Biochemist: The target is a cupin domain-containing protein from Halodesulfovibrio: MHKSSILKNAVFNPDRVHERLIHESENAKIKSLHIKAGQEIPVQERKELGETMIVVLSGEGQLLGKHGVLDTLVRGDVVVADLRVPHGLRAKRDMTILASYTPAQENQEEL

The starting nanobody, numbered sequentially rather than by an antibody scheme, is: QVQLVESGGGLVQPGRSLRLSCAASGYPVSLHRSAWYRQAPGKQRELVASIYADGTTFYADSVKGRFTISRDNGKNTVYLQMNSLKPEDTAVYYCNVGSGKYWGQGTQVTVSS

Predicted structure:
Amino acid sequence: MHKSSILKNAVFNPDRVHERLIHESENAKIKSLHIKAGQEIPVQERKELGETMIVVLSGEGQLLGKHGVLDTLVRGDVVVADLRVPHGLRAKRDMTILASYTPAQENQEEL
Amino acid sequence: QVQLVESGGGLVQPGRSLRLSCAASGYPVSLHRSAWYRQAPGKQRELVASIYADGTTFYADSVKGRFTISRDNGKNTVYLQMNSLKPEDTAVYYCNVGSGKYWGQGTQVTVSS
Repeated sequence: MHKSSILKNAVFNPDRVHERLIHESENAKIKSLHIKAGQEIPVQERKELGETMIVVLSGEGQLLGKHGVLDTLVRGDVVVADLRVPHGLRAKRDMTILASYTPAQENQEEL
Repeated sequence: QVQLVESGGGLVQPGRSLRLSCAASGYPVSLHRSAWYRQAPGKQRELVASIYADGTTFYADSVKGRFTISRDNGKNTVYLQMNSLKPEDTAVYYCNVGSGKYWGQGTQVTVSS
């Protein structure tokens, strides 16, 4: 059992997106991303199968796709995407997110 | 291999304008986010403006309406037009490409009577 307090000690790097590894196992990789207003995670896609879940813990921003902005994001919003679908994030205000990457065995994705 | 050459800084009176240039080589500004940052004495470096690959822009609240970021993809150059300058704009201004990866050496802007 492992607890991590993401918002209590959130740290932003003024020069680039700051990320913290929370957990990594064969089942999941979990990290927090701390994105100052005006920073972005560029649109990228992966070649491997898997899903990402992105939860906005604070702030606001934009979900990016291949052809531009797909949607706005605010605290409490959740995005689930196939890793092979192009996606990125752009912060309008200082934004903290939780990102989970699940290379799932098909029987375990329901955890 | 990536080089950023900043120019256009100087000493100006309040209310005047300056235009900063950042000539990039080895990194295409048309395909990536570019940004201007500034650092005043005793302060942390702060984002002033960004221009994203899709051409949209972001501005810090303190400069919104006075500063304009732009680029010339043919010259691989990013600009910052700074109008209505205030003493609070006094800082070293840095060009950044690659989302924090590549930085210029900085150009001093001083706004003083």

Structural biologist: None of these binders has been made or tested, so every structure and binding effect is a prediction.

Biochemist: Does F58->V, in the nanobody's CDR2, weaken or strengthen binding to the target?

Structural biologist: It weakens it, by prediction. F58 lies against the target's A37 and G38, and with valine there is no reliable binding pose. Those two residues offer little side chain, so a broad ring probably covers them better than a short, branched group can. The starting design remains the incumbent.

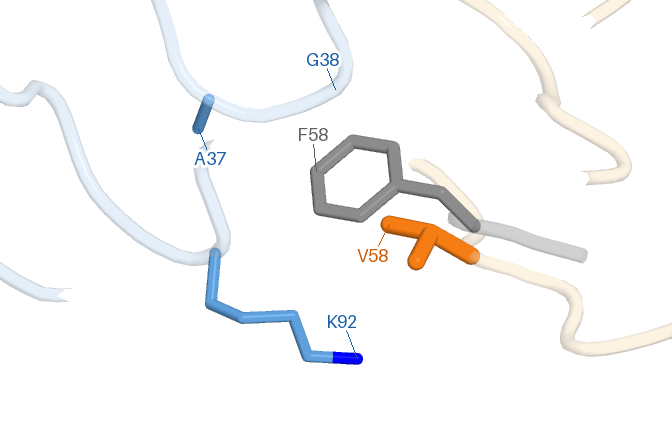
F58->V beside target A37, G38 and K92, with the old side chain gray, the new one orange and target residues blue. These views use one predicted model apiece and draw its polar contacts as dashes; the discussion ignores those that don't recur across predictions.

Biochemist: What's the likely effect of G100->I in CDR3?

Structural biologist: Likely a loss in binding. G100 only grazes the target's D15 and R16, and the isoleucine mutant finds no convincing placement. A greasy side chain may sit badly beside two charges, or the loop may need glycine's flexibility.

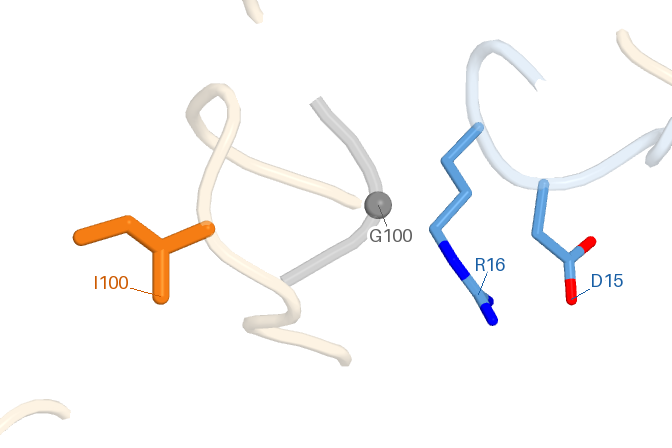
G100->I, overlaid on the earlier pose, near target D15 and R16.

Biochemist: Is it true that S50->K, in CDR2, would leave binding unaffected?

Structural biologist: No, predicted binding drops. The small serine just brushes the target's G38, and with lysine the arrangement of the complex becomes uncertain. I suspect there is too little room for a long, charged chain so close to the target's backbone.

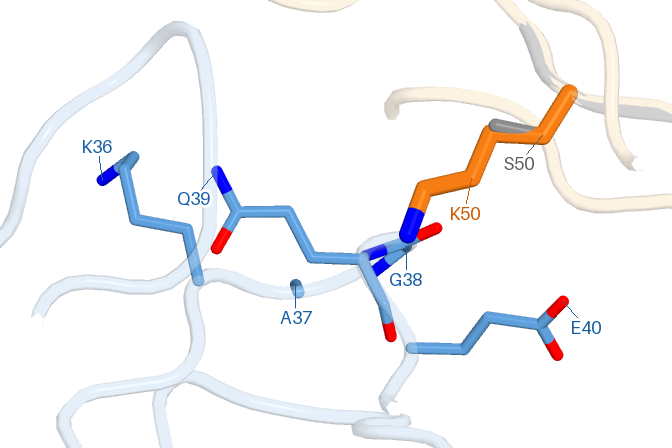
S50->K, overlaid on the earlier pose, with target residues K36 through E40.

Biochemist: Which direction does binding move with D54->T, also in CDR2?

Structural biologist: Downward, in the model. D54 forms a salt bridge with the target's R90. Threonine can hydrogen-bond but has no charge to pair with arginine, which may be why the mutant has no dependable pose.

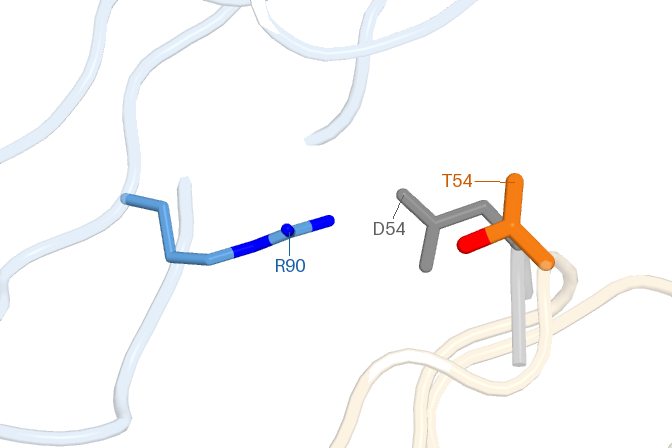
D54->T, overlaid on the earlier pose, next to target R90.

Biochemist: Does Y52->F, in the same loop, weaken or strengthen binding?

Structural biologist: It strengthens predicted binding greatly. Tyrosine hydrogen-bonds to the backbone of the target's G38 and rests against E40 and R90. Phenylalanine gives up that bond but packs against all three, while the nanobody's framework Y37 gains a hydrogen bond to the backbone of target D15. Perhaps removing the hydroxyl lets the whole face settle better, though the contacts don't fully explain so large a gain. This mutant becomes the incumbent.

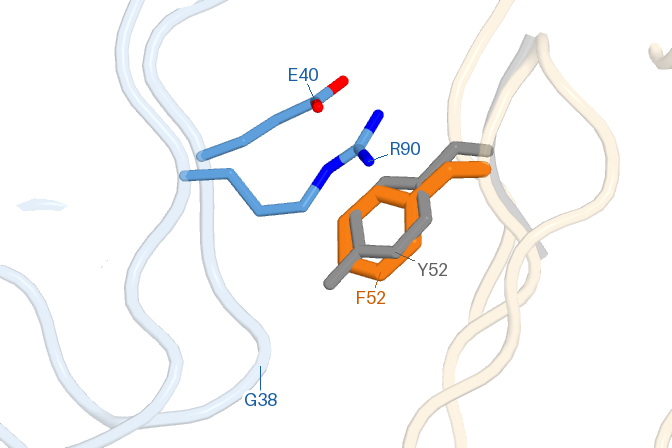
Y52->F among target G38, E40 and R90.

Biochemist: What's the likely effect of F52->K on that incumbent?

Structural biologist: Likely a large loss. The ring's contacts with target G38, E40 and R90 give way to a complex that can't be placed with confidence. Lysine could in principle pair with E40, but it lacks a flat face and would bring a positive charge near R90.

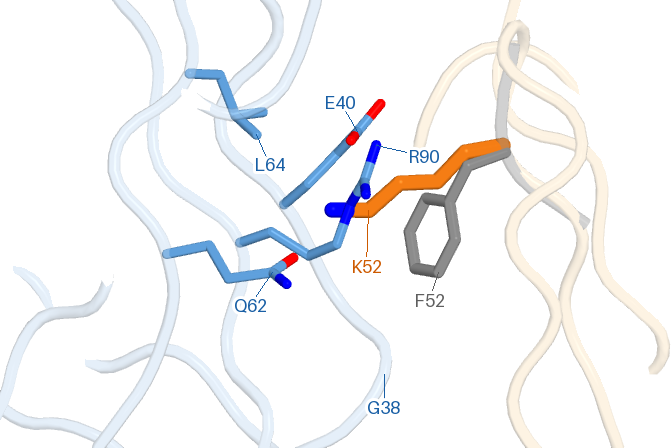
F52->K, overlaid on the earlier pose, with target G38, E40, Q62, L64 and R90.

Biochemist: Is it true that R33->F, in CDR1, would leave binding unaffected?

Structural biologist: No, the prediction is a steep drop. R33 donates a hydrogen bond to the backbone of target G38 and lies along E40. The mutant has no trustworthy pose, plausibly because phenylalanine can neither donate that bond nor complement the nearby acid.

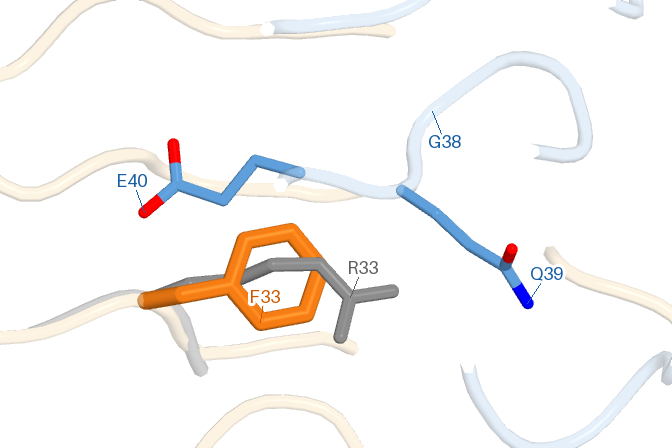
R33->F facing target G38, Q39 and E40.

Biochemist: Which direction does binding move with F52->W?

Structural biologist: Sharply downward, as computed. Tryptophan is aromatic too, yet no clear pose survives. The spot that phenylalanine fills among target G38, E40 and R90 may be too tight for a double ring, which would fit with even tyrosine's hydroxyl being unhelpful.

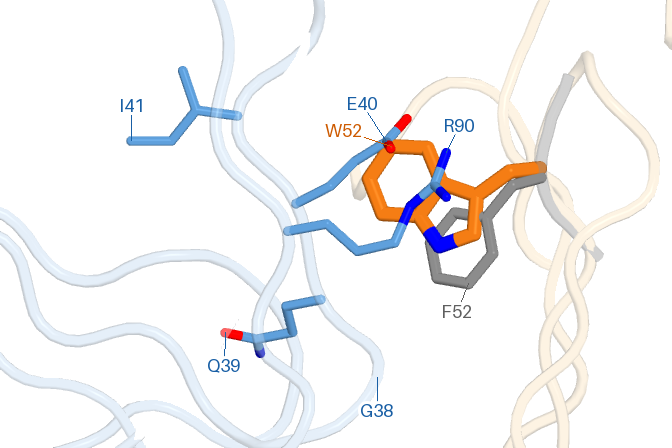
F52->W, overlaid on the earlier pose, with target residues G38 through I41 and R90.

Biochemist: Does D54->Y weaken or strengthen binding?

Structural biologist: It weakens modelled binding severely. The acid that pairs with target R90 is gone, and the docking becomes doubtful. Tyrosine can stack on arginine, but with both a small and a large neutral replacement faring worse, negative charge looks like what matters here.

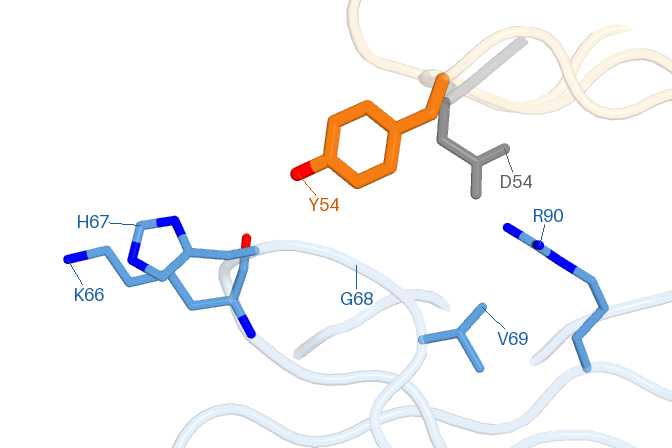
D54->Y, overlaid on the earlier pose, with target residues K66 through V69 and R90.

Biochemist: What's the likely effect of F58->L?

Structural biologist: Likely a heavy loss, again without a settled pose. Leucine is longer than valine and still hydrophobic, but it probably can't reproduce the ring's flat contact with target A37 and G38.

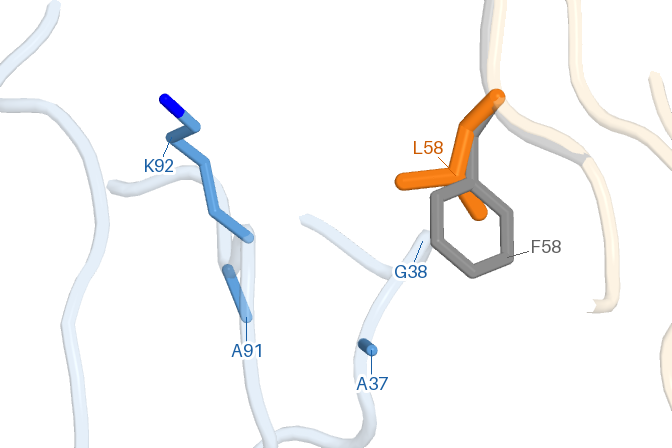
F58->L, overlaid on the earlier pose, with target A37, G38, A91 and K92.

Biochemist: Is it true that F52->L would leave binding unaffected?

Structural biologist: No, it is expected to fall a long way. With leucine replacing the ring against target G38, E40 and R90, the model offers no firm pose. Alongside the other edits here, that suggests the site selects for phenylalanine's size and flatness, beyond mere hydrophobicity.

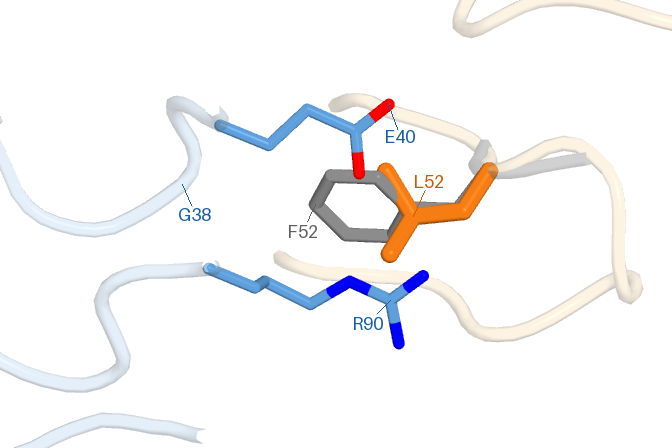
F52->L, overlaid on the earlier pose, among target G38, E40 and R90.

Biochemist: Which direction does binding move with K101->D in CDR3?

Structural biologist: Upward, by prediction. K101 has no lasting contact with the target, whereas aspartate forms a salt bridge with target R16. The backbone of the nanobody's neighboring G100 also gains a hydrogen bond to that arginine. Reversing the charge seems to draw the loop onto a residue that lysine would tend to repel. The incumbent now carries Y52->F + K101->D.

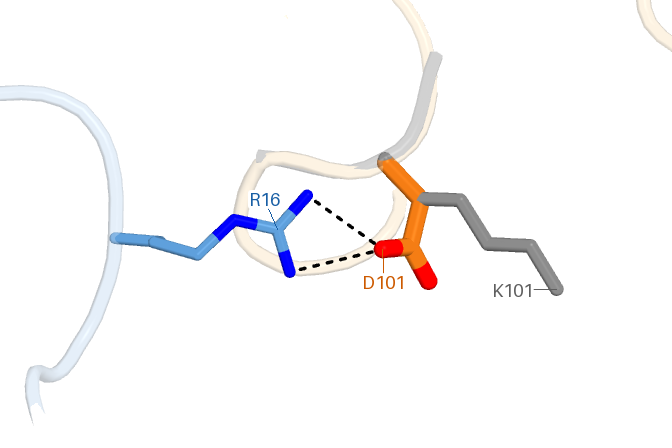
K101->D beside target R16.

Biochemist: Does F58->I weaken or strengthen binding?

Structural biologist: It weakens it greatly in the prediction, leaving the pose unresolved. Like valine, isoleucine branches close to the backbone, and it presumably makes a poor substitute for a ring spread over target A37 and G38.

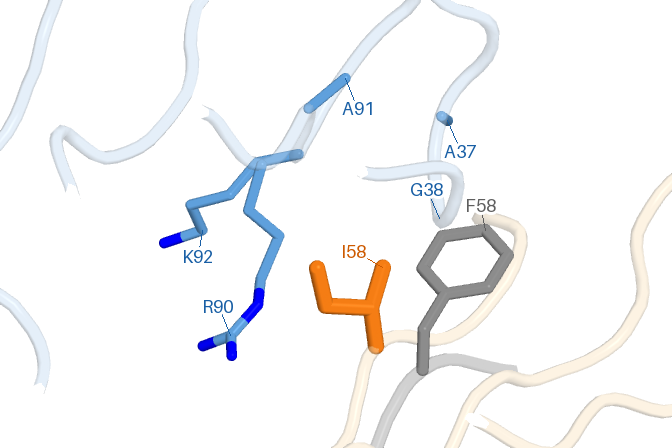
F58->I with target A37, G38, R90, A91 and K92.

Biochemist: What's the likely effect of T56->D in CDR2?

Structural biologist: Likely a gain in binding. T56 hydrogen-bonds to target R90 in the starting design, but in the incumbent it hardly reaches it. Aspartate makes salt bridges with both R90 and K92 on the target. Together with the nanobody's D54, it sets two acids against this basic patch, which probably explains the gain. The edit joins the other two in the incumbent.

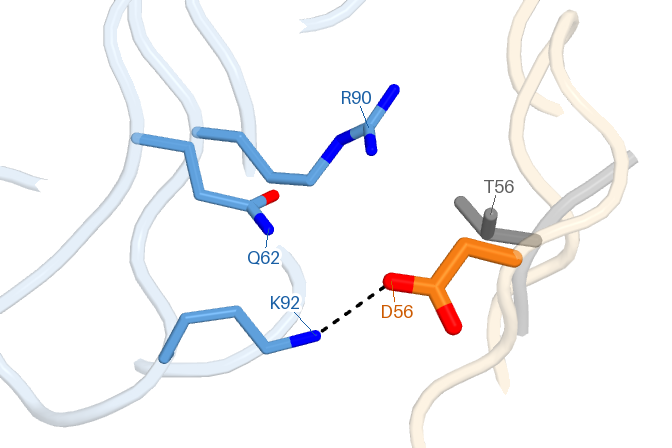
T56->D near target Q62, R90 and K92.

Biochemist: Is it true that R33->H would leave binding unaffected?

Structural biologist: No, computed binding drops sharply, and no credible pose emerges. Histidine can donate a hydrogen bond, but it is shorter than arginine and mostly neutral. As with phenylalanine, I infer that a ring can't both reach the backbone of target G38 and suit the acidic E40.

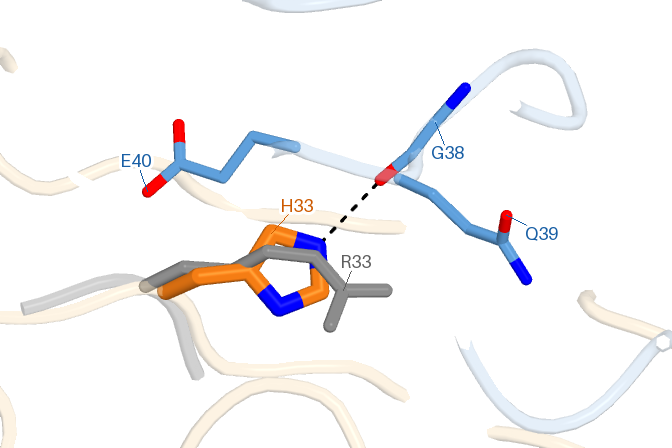
R33->H facing target G38, Q39 and E40.

Biochemist: Which direction does binding move with F58->L, now that both new aspartates are present?

Structural biologist: Far downward again, in the model, although this time there is a pose to inspect. Leucine keeps the contacts with target A37 and G38 and adds K92, and the nanobody's S50 now presses against G38. However, its Y37 loses the hydrogen bond to the backbone of target D15. Leucine may shift how the nanobody sits, so touching more residues needn't mean a better fit. F58 stays.

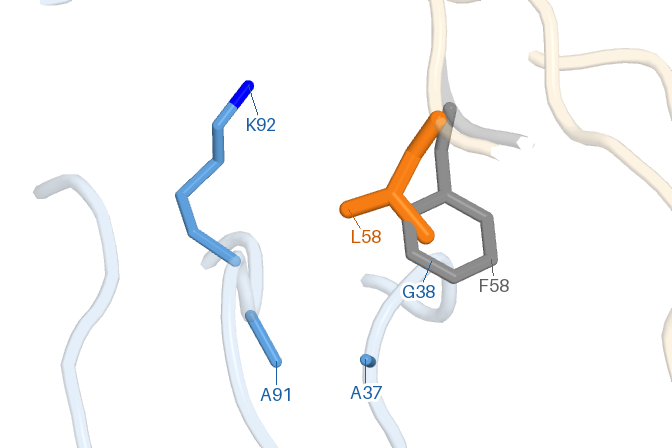
F58->L with target A37, G38, A91 and K92.

Biochemist: Which design is best overall?

Structural biologist: The one with Y52->F + T56->D + K101->D, which has a confidently modelled interface and is predicted to bind far better than the start: QVQLVESGGGLVQPGRSLRLSCAASGYPVSLHRSAWYRQAPGKQRELVASIFADGDTFYADSVKGRFTISRDNGKNTVYLQMNSLKPEDTAVYYCNVGSGDYWGQGTQVTVSS

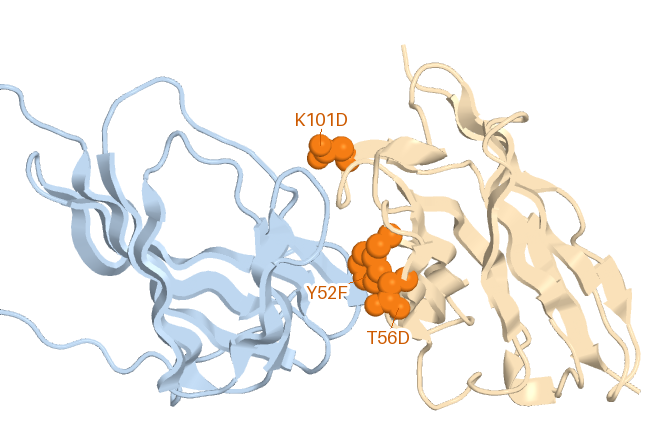
The whole final complex, with the target pale blue, the nanobody pale orange and the side chains that differ from the start as orange spheres.

Biochemist: So what does this target want from a binder?

Structural biologist: The predictions favor a close fit around the target's A37, G38 and E40, with acids facing the basic residues on either side. On the nanobody, that means phenylalanine at both 52 and 58, a long, positive hydrogen-bond donor in R33, and a small residue at 50, where serine hydrogen-bonds to the G38 backbone in the final design. They also favor aspartates at 54 and 56 for the target's R90 and K92, and aspartate at 101 with glycine at 100 for its R16.

The nanobody's framework contributes too. Y37 hydrogen-bonds to the backbone of target P14 and D15, R45 forms a salt bridge with D15, W103 rests against D15, and L47 against G38. No mutant changes those four, so their preferences are unknown.

The predictions argue against aliphatic replacements for either phenylalanine, a larger ring or a lysine at 52, rings at 33, neutral residues at 54, and bulk at 50 or 100.